Substitutions in a minibinder against Bacillus subtilis YuzD

The starting design is an 81-residue minibinder that sets two helices and an N-terminal loop against YuzD, a putative disulfide oxidoreductase from Bacillus subtilis. All structures and binding outcomes here are computed, and none comes from an experiment.

Target sequence: MMKPVMLSVYGAENVCASCVNMPTAKDTYEWLEAALKRKYPNQPFEMQYIDIHEPPDNEHAKELAEKIRNDEYFYPLVLVEDKIVGEGNPKLKDVYEEMEKHGYTENR

Starting design: QPKFKPNSEPTAGEIRYYISFYLFKLSKALGVDVDVYTELENFFDDIPPDEVPSAELLAKIAALAERLRQQVLEAAKKKAQ

Here is the predicted structure of the unmutated complex.
């Protein structure tokens, strides 16, 4: 039985005044969710949104959130399991490639 | 810092992100789910994401965005039939 992979989108609210109408990390989350449901309609996956200012209580998420806050990465930062597949809005082909390494296929 | 923020001379990466966001919000507003993003990505594959596009490239991007917008509208017309 295939275990669903976890996709994580790290982000925060944009705080600059000129950013109020800009795409958000949650927009990226929703966009990816829709794309993956379209690509793999019968193969469940899990997604989480991680606020870099309030990361969940696990070491990997805390460490990565700190790196983003320290400008080592930009958000949205997108992972499939523990692999970064996008810094900013990812290319769908890069996300699909990583999903397929985990056993996902479009025709299943 | 967010990857993308407003500026007067956006990069190719920022423009692709903005177009993706616009098309996704339009699709949601019209209640359709259509893959216009694969073609958009393919167009940008050979363009450095940090490049500020020339006026000629911007015109090509605008034409692509309009064509993809029409694909979303056409999908919505078919759904409404």
């Amino acid at each position: 039985m295939m275990k669903p992979v976890m996709l994580s989108v790290y982000g925060a609210e944009n705080v600059c005044a000129s950013c109020v109408n800009m795409p958000t990390a949650k927009d990226t989350y929703e966009w990816l969710e829709a794309a993956l449901k379209r690509k793999y309609p019968n193969q469940p996956f899990e997604m989480q949104y991680i606020d870099i200012h309030e990361p969940p209580d696990n070491e990997h998420a805390k460490e990565l959130a700190e790196k983003i806050r320290n400008d080592e990465y930009f958000y949205p930062l997108v992972l499939v399991e523990d692999k970064i597949v996008g810094e900013g809005n990812p290319k769908l082909k890069d996300v699909y490639e990583e999903m397929e390494k985990h056993g996902y296929t479009e025709n299943r | 810092q967010p990857k993308f923020k407003p500026n007067s001379e956006p990069t190719a990466g920022e423009i692709r992100y903005y177009i993706s966001f616009y098309l996704f919000k339009l699709s949601k507003a019209l209640g359709v789910d259509v893959d216009v993003y694969t073609e958009l990505e393919n167009f940008f594959d050979d363009i450095p994401p940090d490049e500020v596009p020339s006026a000629e490239l911007l015109a090509k991007i605008a034409a692509l965005a309009e064509r993809l917008r029409q694909q979303v509208l056409e999908a919505a017309k078919k759904k409404a039939q």

On binder helix 1, Y17, Y18, F21 and F24 cover a surface that includes target M22, P23, D27, E30, W31 and A34, while R16 hydrogen-bonds to the backbone of target N89. Helix 2 places Y37 against target W31, and E41 and D45 along target K91 to K93. Binder K28 pairs with target E30, and binder D33 and D35 with target R38. The N-terminal loop reaches toward target F74 and Y75.

Variant 1. P6Y replaces a proline in the binder's N-terminal loop that rests on target S18, C19 and M22. The substitution is predicted to be neutral. The tyrosine only grazes S18 and M22, so its larger ring seems to bury little useful surface. P6 stays.

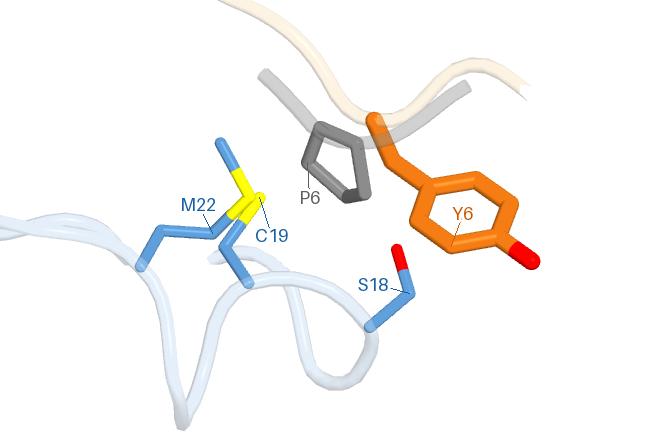
P6Y beside target S18, C19 and M22, with the old side chain in gray, the new one in orange and target residues in blue. Throughout, dashed lines are the polar contacts of just the one model drawn; a bond that most other predictions lack is treated as absent in the text.

Variant 2. Y37D exchanges the helix 2 tyrosine lying against target W31 for a short acidic residue. The modelled interface improves slightly, and D37 is carried forward. The aspartate still touches W31, now hydrogen-bonds to it, and also meets target L92. A carboxylate is a good acceptor for the indole NH, which may explain the gain, although binder R16 also adds contacts with target P90 and K91.

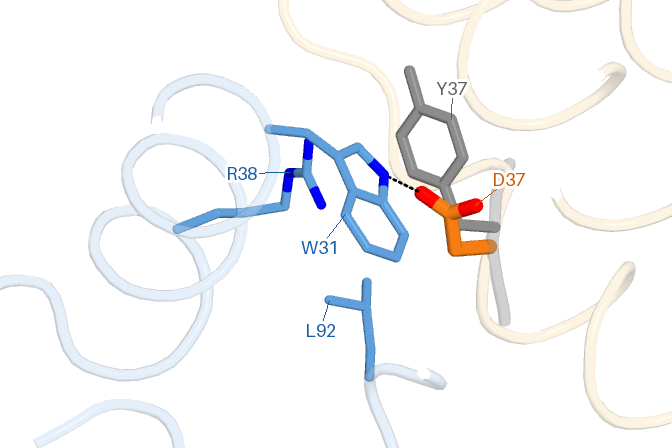
Y37D with target W31, R38 and L92.

Variant 3. Q1V alters the binder's first residue, which only brushes target I68, D71, F74 and Y75. Predicted binding is essentially unchanged, and Q1 is retained. The valine finds no lasting partner, as might be expected at a mobile chain end.

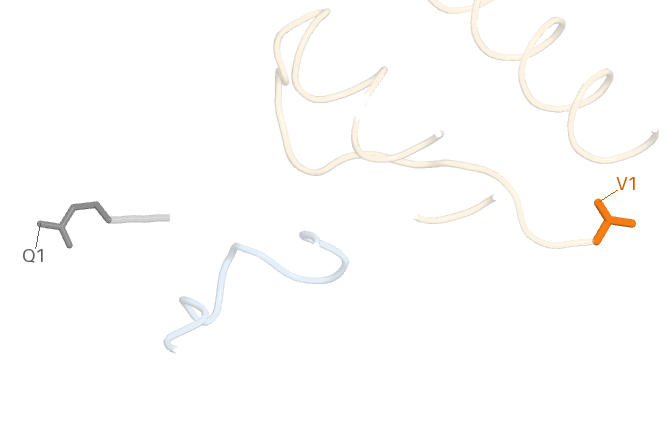
Q1V, with the old binder laid onto the new pose and no target residue near enough to draw.

Variant 4. K3N+F4S changes neighboring loop residues: K3 touches target F74 and G88, and F4 touches target M22 and N89. The pair is slightly favored by the calculation and joins Y37D in the best design so far. N3 stays against F74, while S4 makes no persistent contact. The contacts do not explain the gain, and neither substitution can be credited alone.

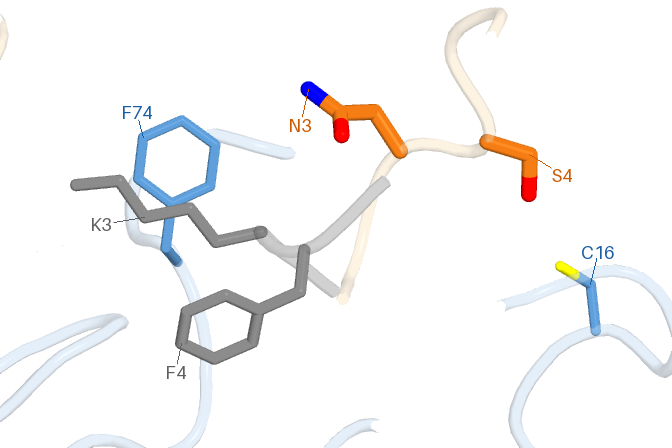
K3N+F4S near target C16 and F74, with the old binder superimposed on the new pose.

Variant 5. Y17F removes the hydroxyl from a helix 1 tyrosine that hydrogen-bonds to target T28 and lies against target P23, W31, N89 and P90. This is computed to be slightly unfavorable, so Y17 stays. Phenylalanine preserves the ring contacts but cannot make the hydrogen bond. Losing that polar contact with nothing in its place is a plausible cause.

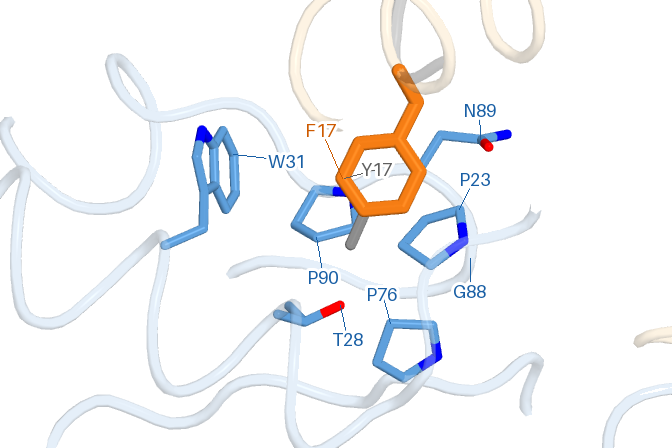
Y17F among target P23, T28, W31, N89 and P90.

Variant 6. R16F puts an aromatic ring in place of the helix 1 arginine, which hydrogen-bonds to the backbone of target N89 and P90 and leans on target K91. The change is predicted to impair binding severely and is dropped. F16 has no stable contact with the target. The backbone carbonyls of this loop probably need a long hydrogen-bond donor, a role phenylalanine cannot fill.

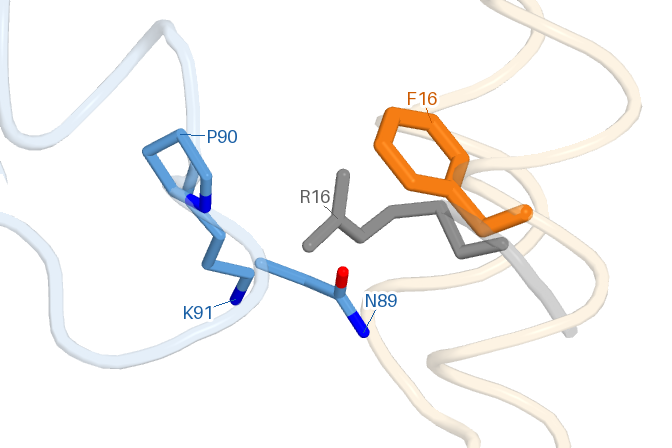
R16F with target N89, P90 and K91.

Variant 7. Y17W enlarges the binder ring that sits among target P23, W31, N89 and P90 and bonds through its hydroxyl to target T28. The modelled interface deteriorates, and tyrosine is kept. W17 hydrogen-bonds to N89, but the binder shifts and its R16 loses hold of target N89 to K91. The indole appears too bulky to fit without dislodging the neighboring arginine.

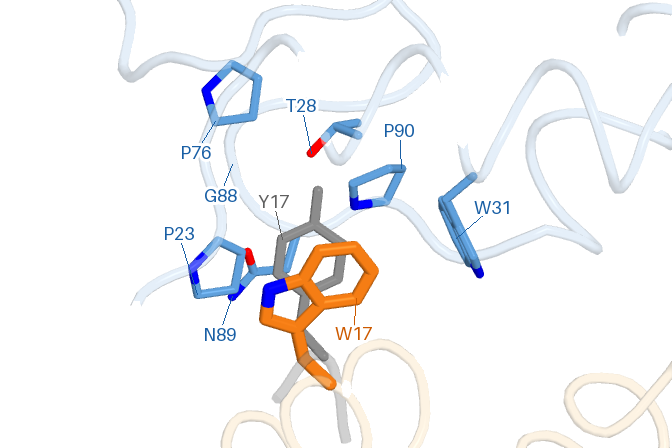
Y17W among target P23, T28, W31, N89 and P90.

Variant 8. P2R introduces a long cationic side chain where the binder's proline contacts target F74 and Y75. The calculation shows no real preference, and P2 remains. R2 lies against target D71, E72 and F74 and hydrogen-bonds to the D71 backbone. Binder Y18 and F21 lose some packing meanwhile, which may offset the new contacts.

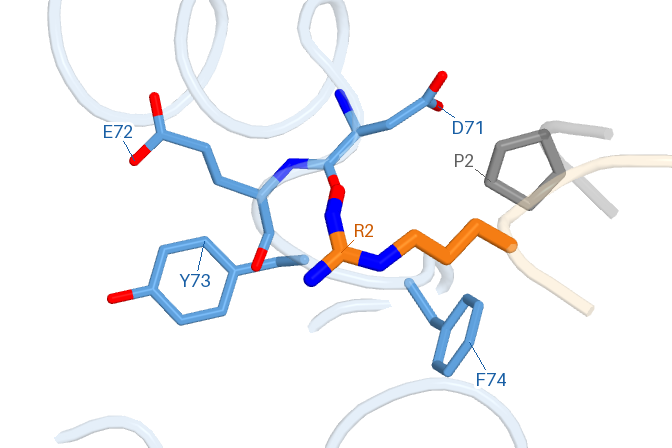
P2R near target D71, E72, Y73 and F74, with the old binder overlaid on the new pose.

Variant 9. E14F replaces a helix 1 glutamate that only skims target N89. The effect is computed to be neutral, and the substitution is not kept. F14 settles on target M22, but binder Y18 loses contact with target M22 and P23. One aromatic contact seems simply to be traded for another.

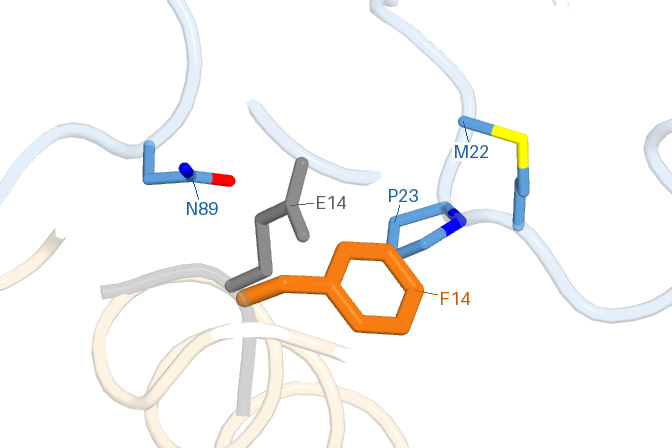
E14F with target M22, P23 and N89.

Variant 10. F21I puts a branched aliphatic residue in place of the helix 1 ring that touches target P23, D27, T28 and W31. It is predicted to improve binding, and the best design so far now carries Y37D+K3N+F4S+F21I. I21 keeps the contacts with P23, D27 and W31 and gives up T28, while binder K25 comes to rest against D27. The smaller hydrophobic side chain may let the helix seat more comfortably.

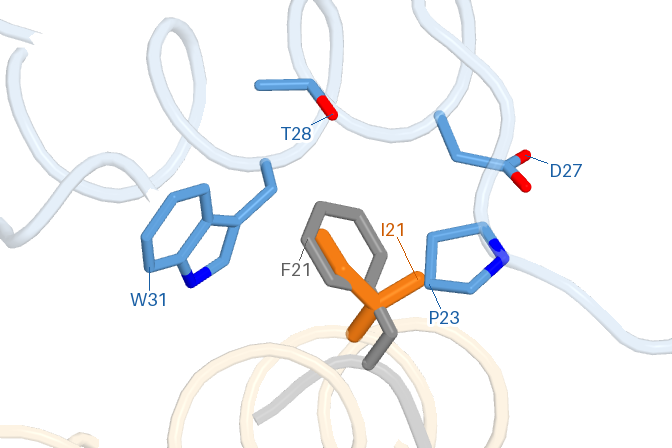
F21I against target P23, D27, T28 and W31.

Variant 11. F24L makes an aromatic-to-aliphatic change one turn along the binder helix, where phenylalanine spans target E30, W31 and A34. It is strongly disfavored by the calculation, and F24 stays. Leucine touches E30 and W31 but no longer reaches A34. This part of the target helix probably suits the length and flat face of a phenyl ring.

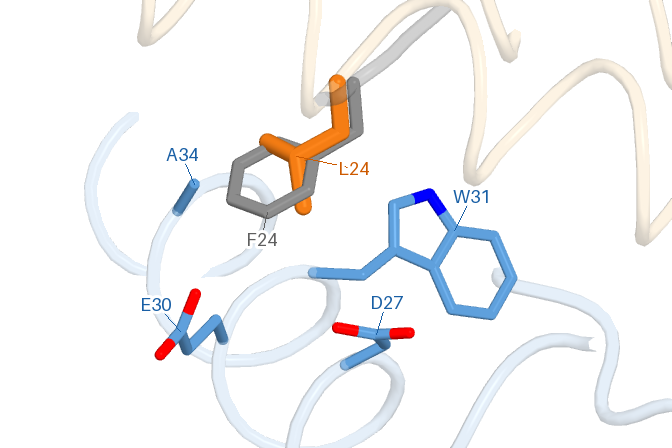
F24L against target D27, E30, W31 and A34.

Variant 12. F24Q replaces the same ring over target E30, W31 and A34 with a flexible polar side chain. The substitution is predicted to be deleterious and is set aside. Q24 holds only W31, again suggesting that coverage of this patch matters. The contacts do not explain why glutamine costs less than leucine.

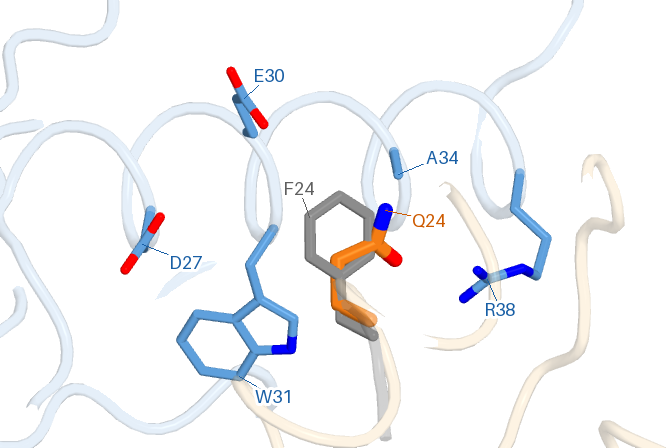
F24Q with target D27, E30, W31, A34 and R38.

Variant 13. P2Y changes the loop proline, which in the best design so far rests on target Y75 and P76. Computed binding stays about level, so proline is retained. Y2 contacts target I52, H53, R69 and Y75, and its backbone hydrogen-bonds to Y75. Its neighbors find new hydrogen bonds too, which suggests that the loop can adopt several arrangements of similar worth.

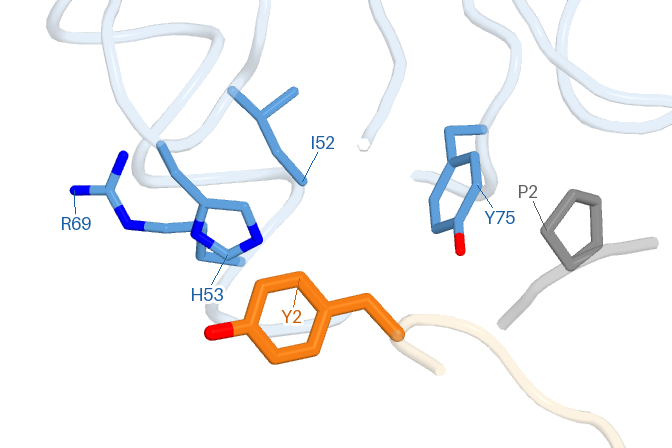
P2Y near target I52, H53, R69 and Y75, with the old binder laid onto the new pose.

Variant 14. Y17T shortens the binder residue that touches target P23, N89 and P90 and hydrogen-bonds to target T28. The change is predicted to be neutral and is not carried forward. Threonine keeps the P23 and N89 contacts and hydrogen-bonds to N89 instead. Taken with Y17F and Y17W, this suggests that the position benefits from a hydrogen bond to either partner, provided the side chain leaves the pose undisturbed.

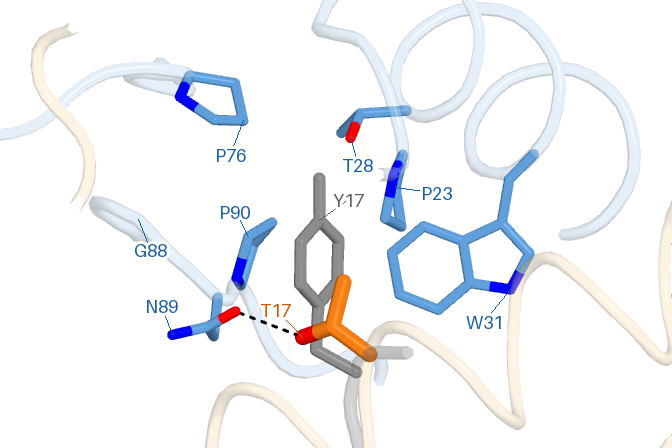
Y17T among target P23, T28, W31, N89 and P90.

Variant 15. P2R is made again, now with I21 present and the binder's proline lying on target Y75 and P76. The modelled interface is no better or worse, and P2 stays. This time the arginine merely brushes target D71. The same outcome with different contacts implies that this side chain contributes little.

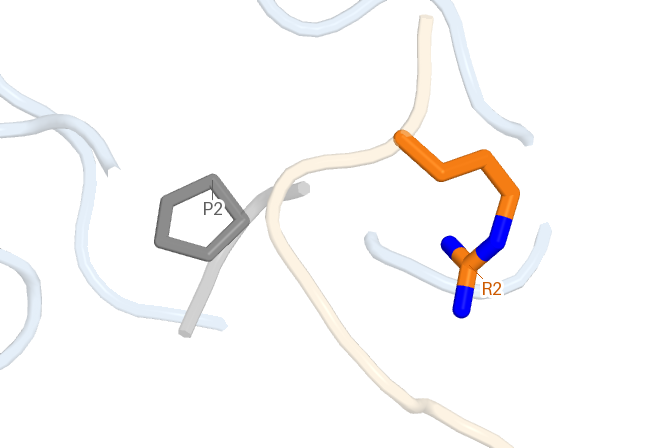
P2R, with the old binder superimposed on the new pose and no target residue close enough to show.

Variant 16. Q1Y+F24H alters both the terminal glutamine, in faint contact with target M22, F74, Y75 and N89, and the ring covering target E30, W31 and A34. The combination is computed to be slightly unfavorable, and neither substitution is kept. The Y1 backbone hydrogen-bonds to Y75, while H24 touches E30 and W31 but misses A34. A flat imidazole may partly stand in for phenylalanine, though its effect cannot be separated from that of Q1Y.

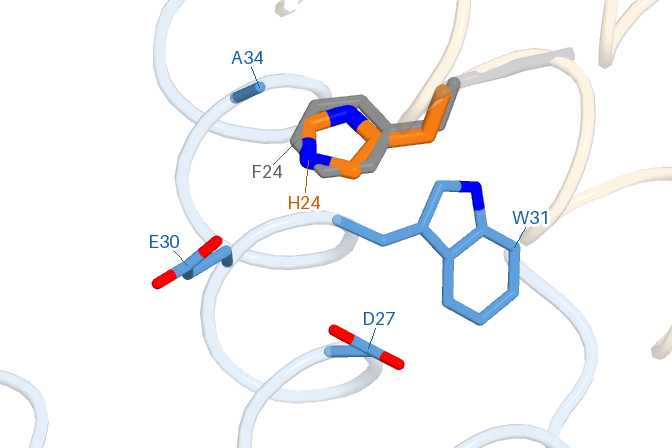
F24H against target D27, E30, W31 and A34.

Variant 17. N42D places a negative charge at a helix 2 position that hydrogen-bonds to target K93. The calculation is indifferent to it, and N42 remains. D42 forms a salt bridge with K93. Binder D45 already pairs with that lysine, so another carboxylate may add little.

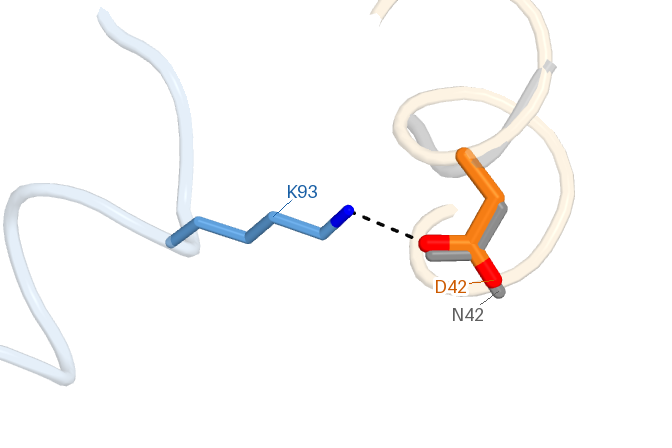
N42D beside target K93.

The best design overall is variant 10, which carries K3N+F4S+F21I+Y37D. It is predicted to bind far better than the starting design, and its interface is modelled with confidence.

Final design: QPNSKPNSEPTAGEIRYYISIYLFKLSKALGVDVDVDTELENFFDDIPPDEVPSAELLAKIAALAERLRQQVLEAAKKKAQ

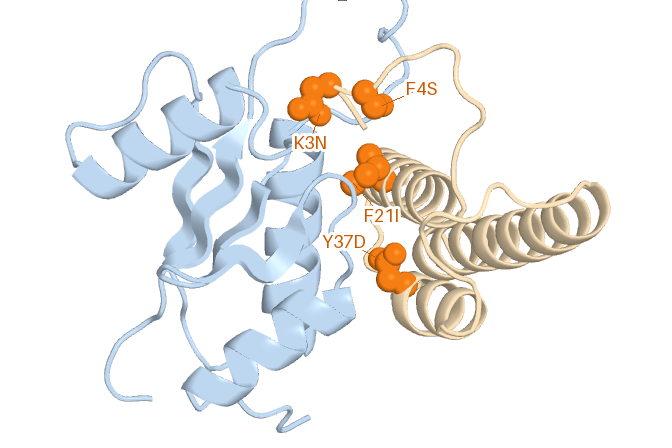
The final complex, with the target in pale blue, the binder in pale orange and side chains that differ from the start as orange spheres.

The predictions favor a binder whose first helix carries the interface. Position 16 is well served by arginine, which donates hydrogen bonds to the backbone of target N89 and P90. Position 17 suits a side chain that both packs and hydrogen-bonds, with tyrosine and threonine faring alike. Around target W31, the preferences are specific: compact isoleucine over phenylalanine at binder position 21, phenylalanine reaching target A34 at position 24, and, more modestly, an acceptor such as aspartate at position 37.

Charged residues border this core in the model. Binder K25 and K28 pair with target D27 and E30, binder D33 with target R38, and binder E41 and D45 lie along target K91 to K93, although no variant tests these positions.

The calculations argue against replacing the donor at binder position 16 with a nonpolar ring, shrinking or polarizing F24, and giving position 17 either tryptophan's bulk or a ring with no hydrogen-bonding group. Extra contacts from the N-terminal loop bring little predicted benefit, so what the predictions favor most is a close fit around target W31 and an intact hold on the target's N89 to K91 loop.